Q: How can a nanobody grip a site on a phosphoesterase where hydrophobic side chains lie among lysines, histidines and an arginine?

A: It has to cover greasy patches while accommodating the charged and polar groups beside them. Every structure and binding effect here comes from prediction, not from laboratory testing.

Q: The target is: MAEFFFTADQHFAHESIITYCDRPFANAQEMDEMLILKHNEVVGQYDRVVHAGDFTFNDKEYAARIIKRLNGIHTFLRGNHDRWLHRNHPTQWSKTFDKQHLVVCHYAMRVWNRSHFNSWQLYGHSHGRLPPEGKQWDVGVDNNNYYPVSFEQVKKIMAGRPDNFNYVYRPDFKNWVLGEK

The starting nanobody, numbered sequentially along its chain, is: QVQLQESGGGLVQAGGSLKLSCTASGLTSNLFAMGWFRQIARKKREFVASIDLLTDETNYLDSVKGRFIISRDDAKNTLYLQMNSLKPEDTAVYYCAATSRYGNTEPEELYNYWGQGTQVTVSS

Backbone model:
Amino acid sequence: MAEFFFTADQHFAHESIITYCDRPFANAQEMDEMLILKHNEVVGQYDRVVHAGDFTFNDKEYAARIIKRLNGIHTFLRGNHDRWLHRNHPTQWSKTFDKQHLVVCHYAMRVWNRSHFNSWQLYGHSHGRLPPEGKQWDVGVDNNNYYPVSFEQVKKIMAGRPDNFNYVYRPDFKNWVLGEK
Amino acid sequence: QVQLQESGGGLVQAGGSLKLSCTASGLTSNLFAMGWFRQIARKKREFVASIDLLTDETNYLDSVKGRFIISRDDAKNTLYLQMNSLKPEDTAVYYCAATSRYGNTEPEELYNYWGQGTQVTVSS
Repeated sequence: MAEFFFTADQHFAHESIITYCDRPFANAQEMDEMLILKHNEVVGQYDRVVHAGDFTFNDKEYAARIIKRLNGIHTFLRGNHDRWLHRNHPTQWSKTFDKQHLVVCHYAMRVWNRSHFNSWQLYGHSHGRLPPEGKQWDVGVDNNNYYPVSFEQVKKIMAGRPDNFNYVYRPDFKNWVLGEK
Repeated sequence: QVQLQESGGGLVQAGGSLKLSCTASGLTSNLFAMGWFRQIARKKREFVASIDLLTDETNYLDSVKGRFIISRDDAKNTLYLQMNSLKPEDTAVYYCAATSRYGNTEPEELYNYWGQGTQVTVSS
């Protein structure tokens, strides 16, 4: 059965990201090769990959060449620097897995669709520097040892995460909504 | 969400030509590829031709290479299939397809938007 993976912020061909994020690579060429290698180590040919943005600053021809080296069937969300995607390209993606709703966006959101029913949110952009709140996780490469994150890994992560602040079945939910304590 | 509407099917004699059209509407800016599939009666739907919207590369089923030409009018969001030198074995329902996904996998699994199909019948 095909598996789902989530990733973000590869920044292919971006020399400066190595310094900004203290990535353990000598240059962008080495970084790109290692990111591809790690991706293909875990993602199979028919697996689904959802990208939460910032894939590359380069043009669409470069992006196509890199994507063709990556295993899987890829869905892209537009991040800050994805000029290779149309300006109207989607910025959010969602799916329900066995009654568990999941929302993906380039940014960490304060609330997201069905967050009051404890839905999960995966994000990027933050390069591991923005702690998750509630059922959130940074799927950027900087936060995940440069690997995509499988849905099975996401399940384990979220099992250890606190409920969303606005979860309607929390004992104190009414106090949160109405400002009561 | 993308809607696809085919037209241009019909009856033609062997050796003849037809041009199929497919108009896309909705969120078409997120598409990475468009293509044509066909279903011969009681058989599995098969890939016919595609165009990669990032690179403009085309791909064809071997049996239609040189006879079929895929093209697109970006301004009209319309995909075409010019079918020349038609043979009775080209008789099928032709489906327009599009995808918001990208990858190096089997064509049918890649495509997530489908038209209703148009019948092409080639008589001898």

The first trial pairs the swaps L27W and E57K. The binder's L27 grazes the target's N88 and P90, and its E57 forms a salt bridge with the target's K68. What consequence does this have for binding?

A: Predicted binding becomes weaker, so the start remains the reference, the best design so far. W27 finds no steady partner, and K57 puts positive charge beside K68. Repulsion is a plausible cause, though the swaps are not separated.

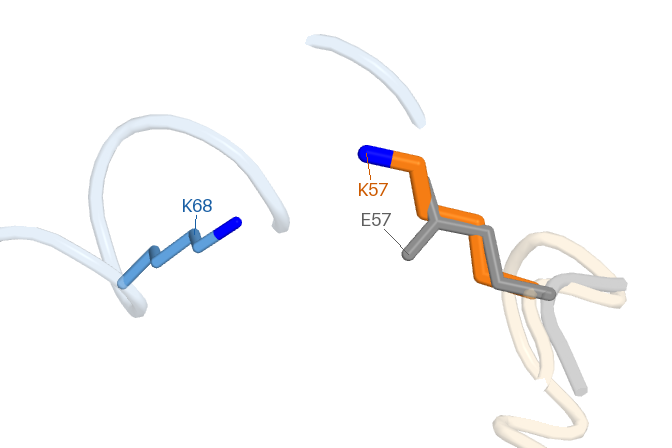
E57K beside the target's K68, with the old side chain gray, the new one orange and the target blue. In every panel, a dashed line is a polar contact in that particular model; a bond that most other predictions lack is treated as absent in the text.

Q: Does E57Q with S100Q enhance binding? E57 has that salt bridge, and S100 brushes the target's H74.

A: No, it reduces predicted binding. Q57 hydrogen-bonds to K68, while Q100 makes no lasting contact. A neutral amide may be a poor substitute for the charge pair.

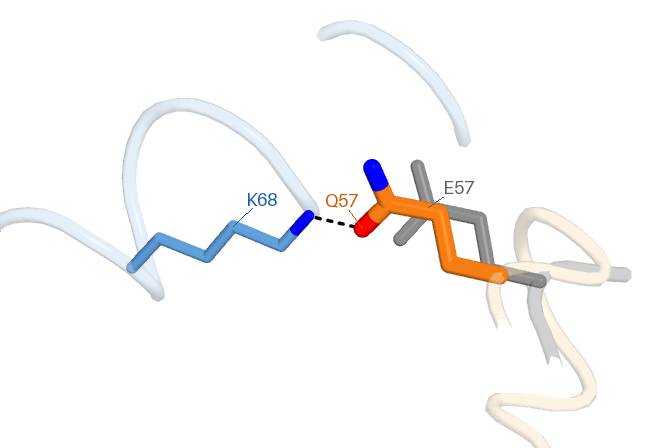
E57Q with the target's K68.

Q: Report the expected outcome of S29H with L110Y. S29 rests on the target's H86, and L110 just reaches its I73.

A: Likely much impaired relative to the reference. H29 packs against H86 and N88, and Y110 against I73. However, the binder's N104 loses its hydrogen bond to the K68 backbone, and its T105 leaves I73. The larger rings may displace their neighbors.

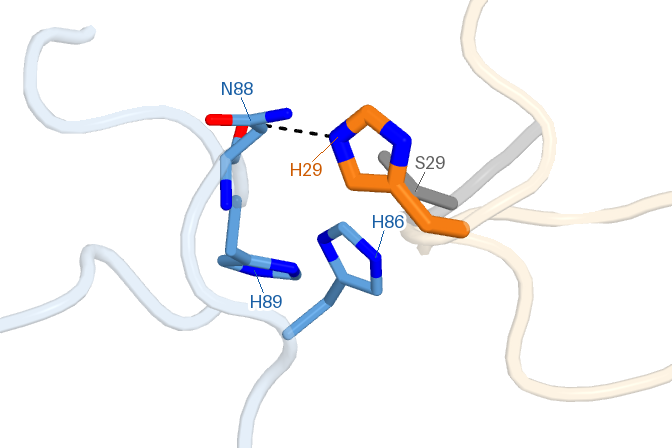
S29H near the target's H86, N88 and H89.

Q: What is your verdict on Y102A with G103Y: help, hindrance or neither? Y102 lies against the target's A64 and I67 and hydrogen-bonds to H74, backbone to backbone. G103 skims G72 and H74.

A: A large predicted hindrance. The variant has no reliable placement, so its contacts are unknown. Removing an anchoring ring or crowding the glycine's spot could each be responsible.

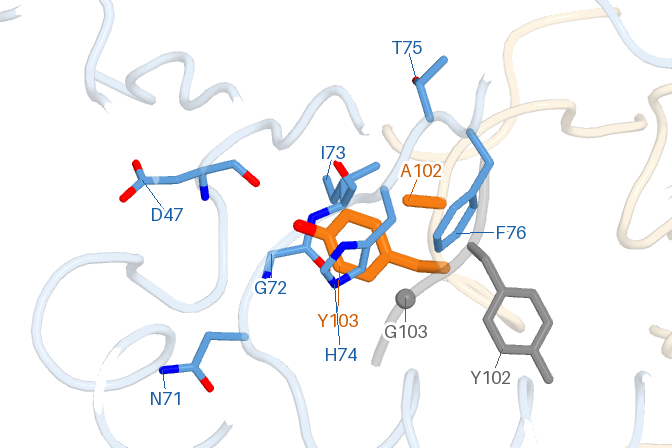
Y102A and G103Y laid onto the earlier pose, near the target's G72, I73, H74 and T75.

Q: T28 has no steady contact with the target. Is T28I an improvement over the reference?

A: No, it is predicted to be on par, and is not kept. I28 finds no partner either, which probably explains the indifference.

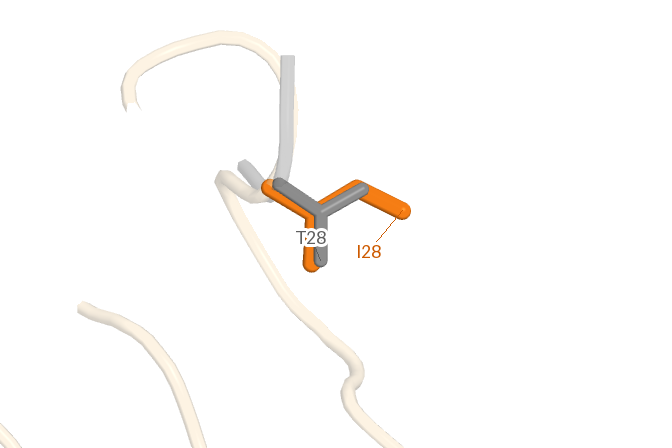
T28I, with no target residue close enough to draw.

Q: E108 also lacks a steady partner. What does E108I do to binding?

A: Modelled binding becomes weaker. I108 gains nothing, while the N104 bond to K68 and the T105 contact with I73 disappear. The effect may run through the shape of the binder's CDR3 loop.

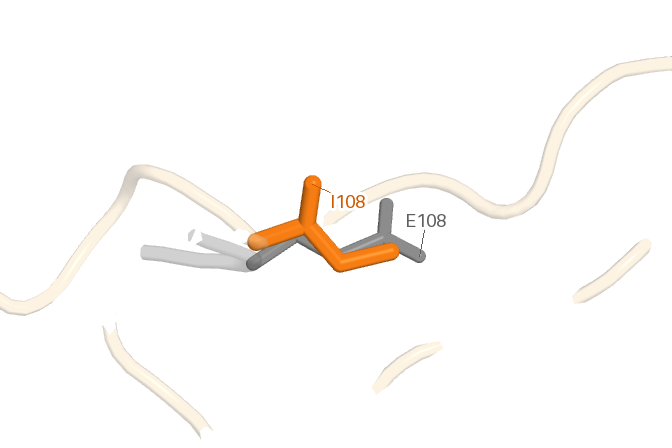
E108I, with no target residue within drawing range.

Q: Does S29D with T105W enhance binding? S29 sits on the target's H86, and T105 on its Y46 and I73.

A: No, computed binding falls. D29 stays on H86, but W105 settles on nothing, and N104 loses its bond. Tryptophan may be too bulky here, though the aspartate could contribute.

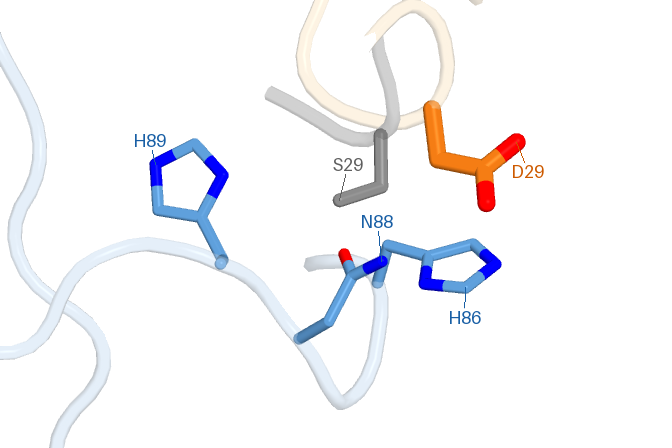
S29D near the target's H86, N88 and H89.

Q: Report the expected outcome of L27S with G103S. L27 lightly touches the target's N88 and P90, and G103 its G72 and H74.

A: Likely comparable to the reference, which stays. S27 has no steady contact. S103 hydrogen-bonds to the G72 backbone and packs against I73, while T105 leaves I73, so gains and losses may cancel.

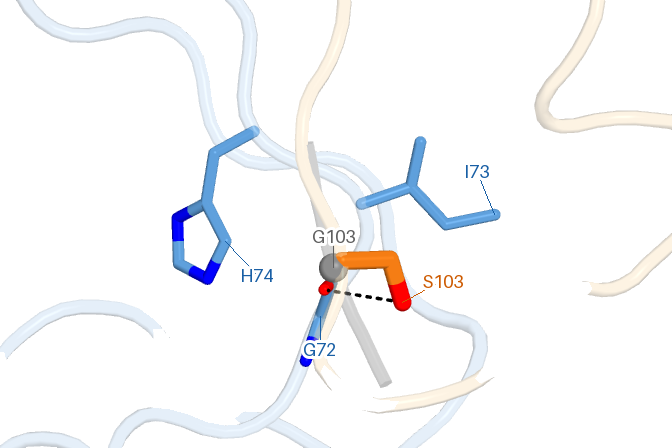
G103S beside the target's G72, I73 and H74.

Q: E109 grazes the target's Y46 and I73. Is E109I a help, a hindrance or neither?

A: A predicted hindrance. I109 only brushes I73, and the N104 bond and the T105 contact with I73 go again. As at 108, replacing glutamate with a branched hydrophobe may unsettle the loop.

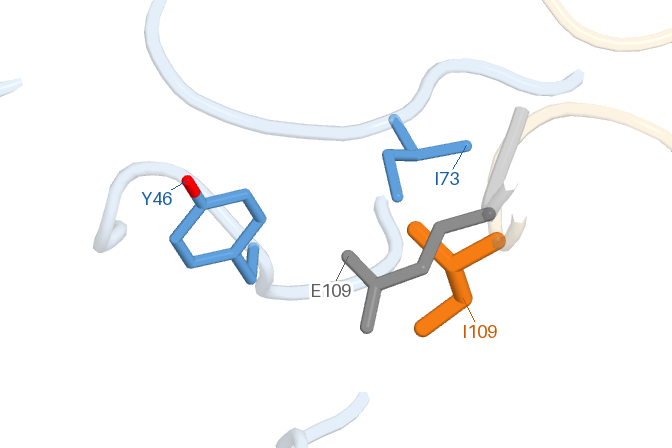
E109I near the target's Y46 and I73.

Q: N30 lies against the target's H89 and P90. Is N30Q an improvement?

A: Yes, a predicted improvement, and it becomes the reference. Q30 packs only on P90, so its own contacts do not explain the gain.

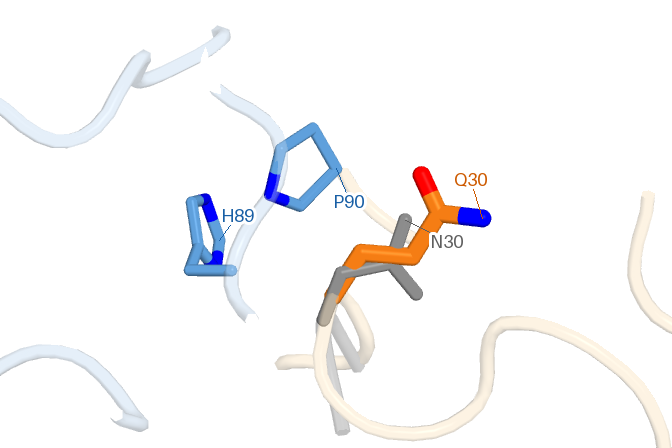
N30Q beside the target's H89 and P90.

Q: S29 now packs against the target's H86 and N88 and hydrogen-bonds to the N88 backbone. N104 only skims Q45, K68 and G72. What follows from S29T with N104Q?

A: Predicted binding becomes much weaker. T29 moves to P90, and Q104 hydrogen-bonds to Q45. Q30 trades P90 for a bond to the H86 backbone, while the binder's F32 leaves F76 and T105 leaves I73. The new bonds apparently cannot offset the disrupted contacts.

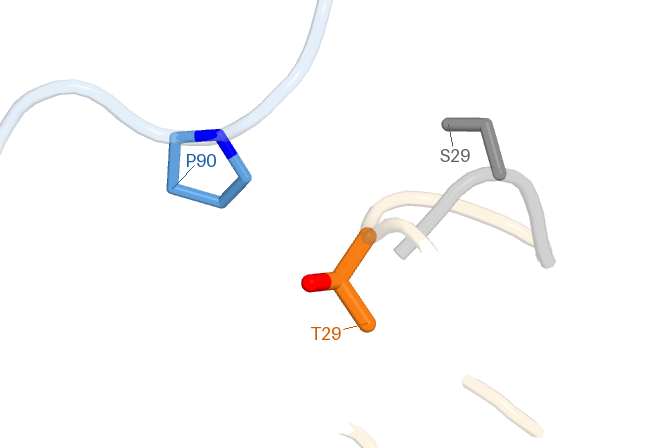
S29T near the target's P90, with the old binder laid onto the new pose.

Q: Does Q30L with P107I enhance binding? Q30 rests on the target's P90, and P107 has no steady partner.

A: Yes, it enhances predicted binding, and both swaps carry forward. L30 packs on H86, and I107 on Y46 and I73. The pose shifts: the binder's Y102 gains F76 and W84, while F32 loses those and L85. Covering the hydrophobic Y46 and I73 patch may help, but neither swap can take sole credit.

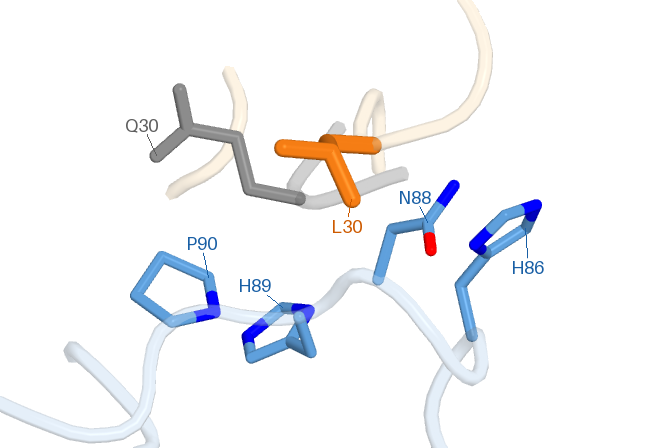
Q30L among the target's H86, N88, H89 and P90.

Q: Report the expected outcome of R101N with T105L. R101 packs against the target's I73 and the like-charged R48, and T105 now has no steady contact.

A: Likely improved, and this becomes the reference. N101 keeps I73 and hydrogen-bonds to T75, while L105 has no firm partner. L30 moves to P90, and F32 settles against L85 and H89. Relief of repulsion with R48 is plausible, though not isolated.

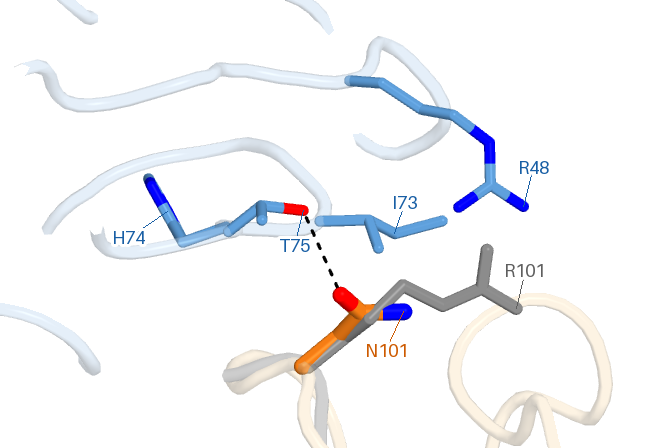
R101N near the target's R48, I73, H74 and T75.

Q: T55 brushes the target's A64 and K68. What is your verdict on T55S?

A: A hindrance, by prediction. S55 grazes the same residues plus E61, so the contacts leave the cost of losing a methyl group unexplained.

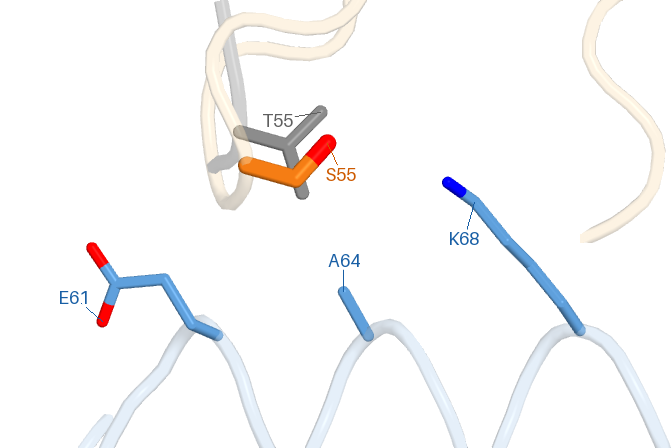
T55S near the target's E61, A64 and K68.

Q: Is N101E with I107P an improvement? N101 packs on the target's I73 and bonds to T75, while I107 covers Y46 and I73.

A: No, it is a large predicted step backward. E101 keeps both contacts and adds a salt bridge to R48. But P107 has no steady contact, the binder's E109 leaves Y46, and its L110 leaves I73. The lost packing probably outweighs the charge pair, though glutamate is not tested alone.

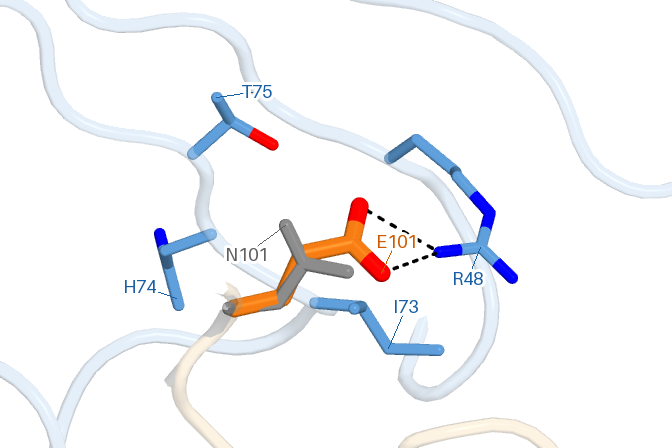
N101E near the target's R48, I73, H74 and T75.

Q: Which design comes out best overall?

A: The one carrying N30L, R101N, T105L and P107I, predicted to bind far better than the start, with a confidently modelled interface: QVQLQESGGGLVQAGGSLKLSCTASGLTSLLFAMGWFRQIARKKREFVASIDLLTDETNYLDSVKGRFIISRDDAKNTLYLQMNSLKPEDTAVYYCAATSNYGNLEIEELYNYWGQGTQVTVSS

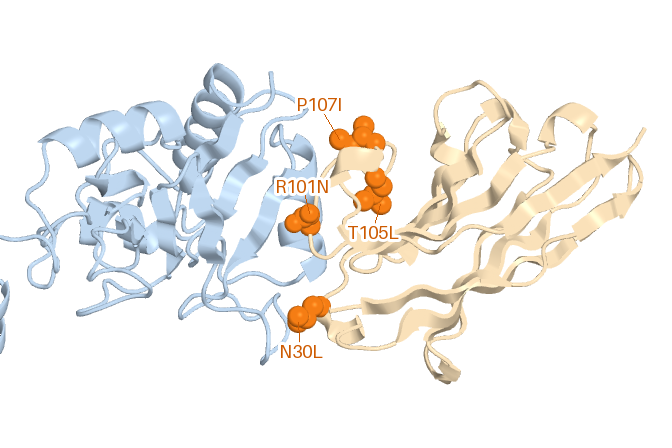
The final complex, with the target pale blue, the binder pale orange and the changed side chains as orange spheres.

Q: What does this target want from a binder?

A: The predictions favor hydrophobic packing bordered by well-placed polar groups. In CDR3, that means I107 on the target's Y46 and I73, supported by E109 and L110. The aromatic Y102 lies on A64 and I67, with its backbone bonded to H74, and the neutral N101 bonds to T75. In CDR1, L30 covers P90, and F32 meets W84, L85 and H89. In CDR2, L54 rests on K60 and A64, while the acidic D52 and E57 pair with K68.

They disfavor isoleucine at 108 or 109 and serine at 55. Paired swaps also suggest avoiding positive charge facing K68 or R48, losing the ring at 102, and bulky rings at 29, 103, 105 or 110. An added hydrogen bond or salt bridge is no guarantee of a predicted gain when nearby packing is lost.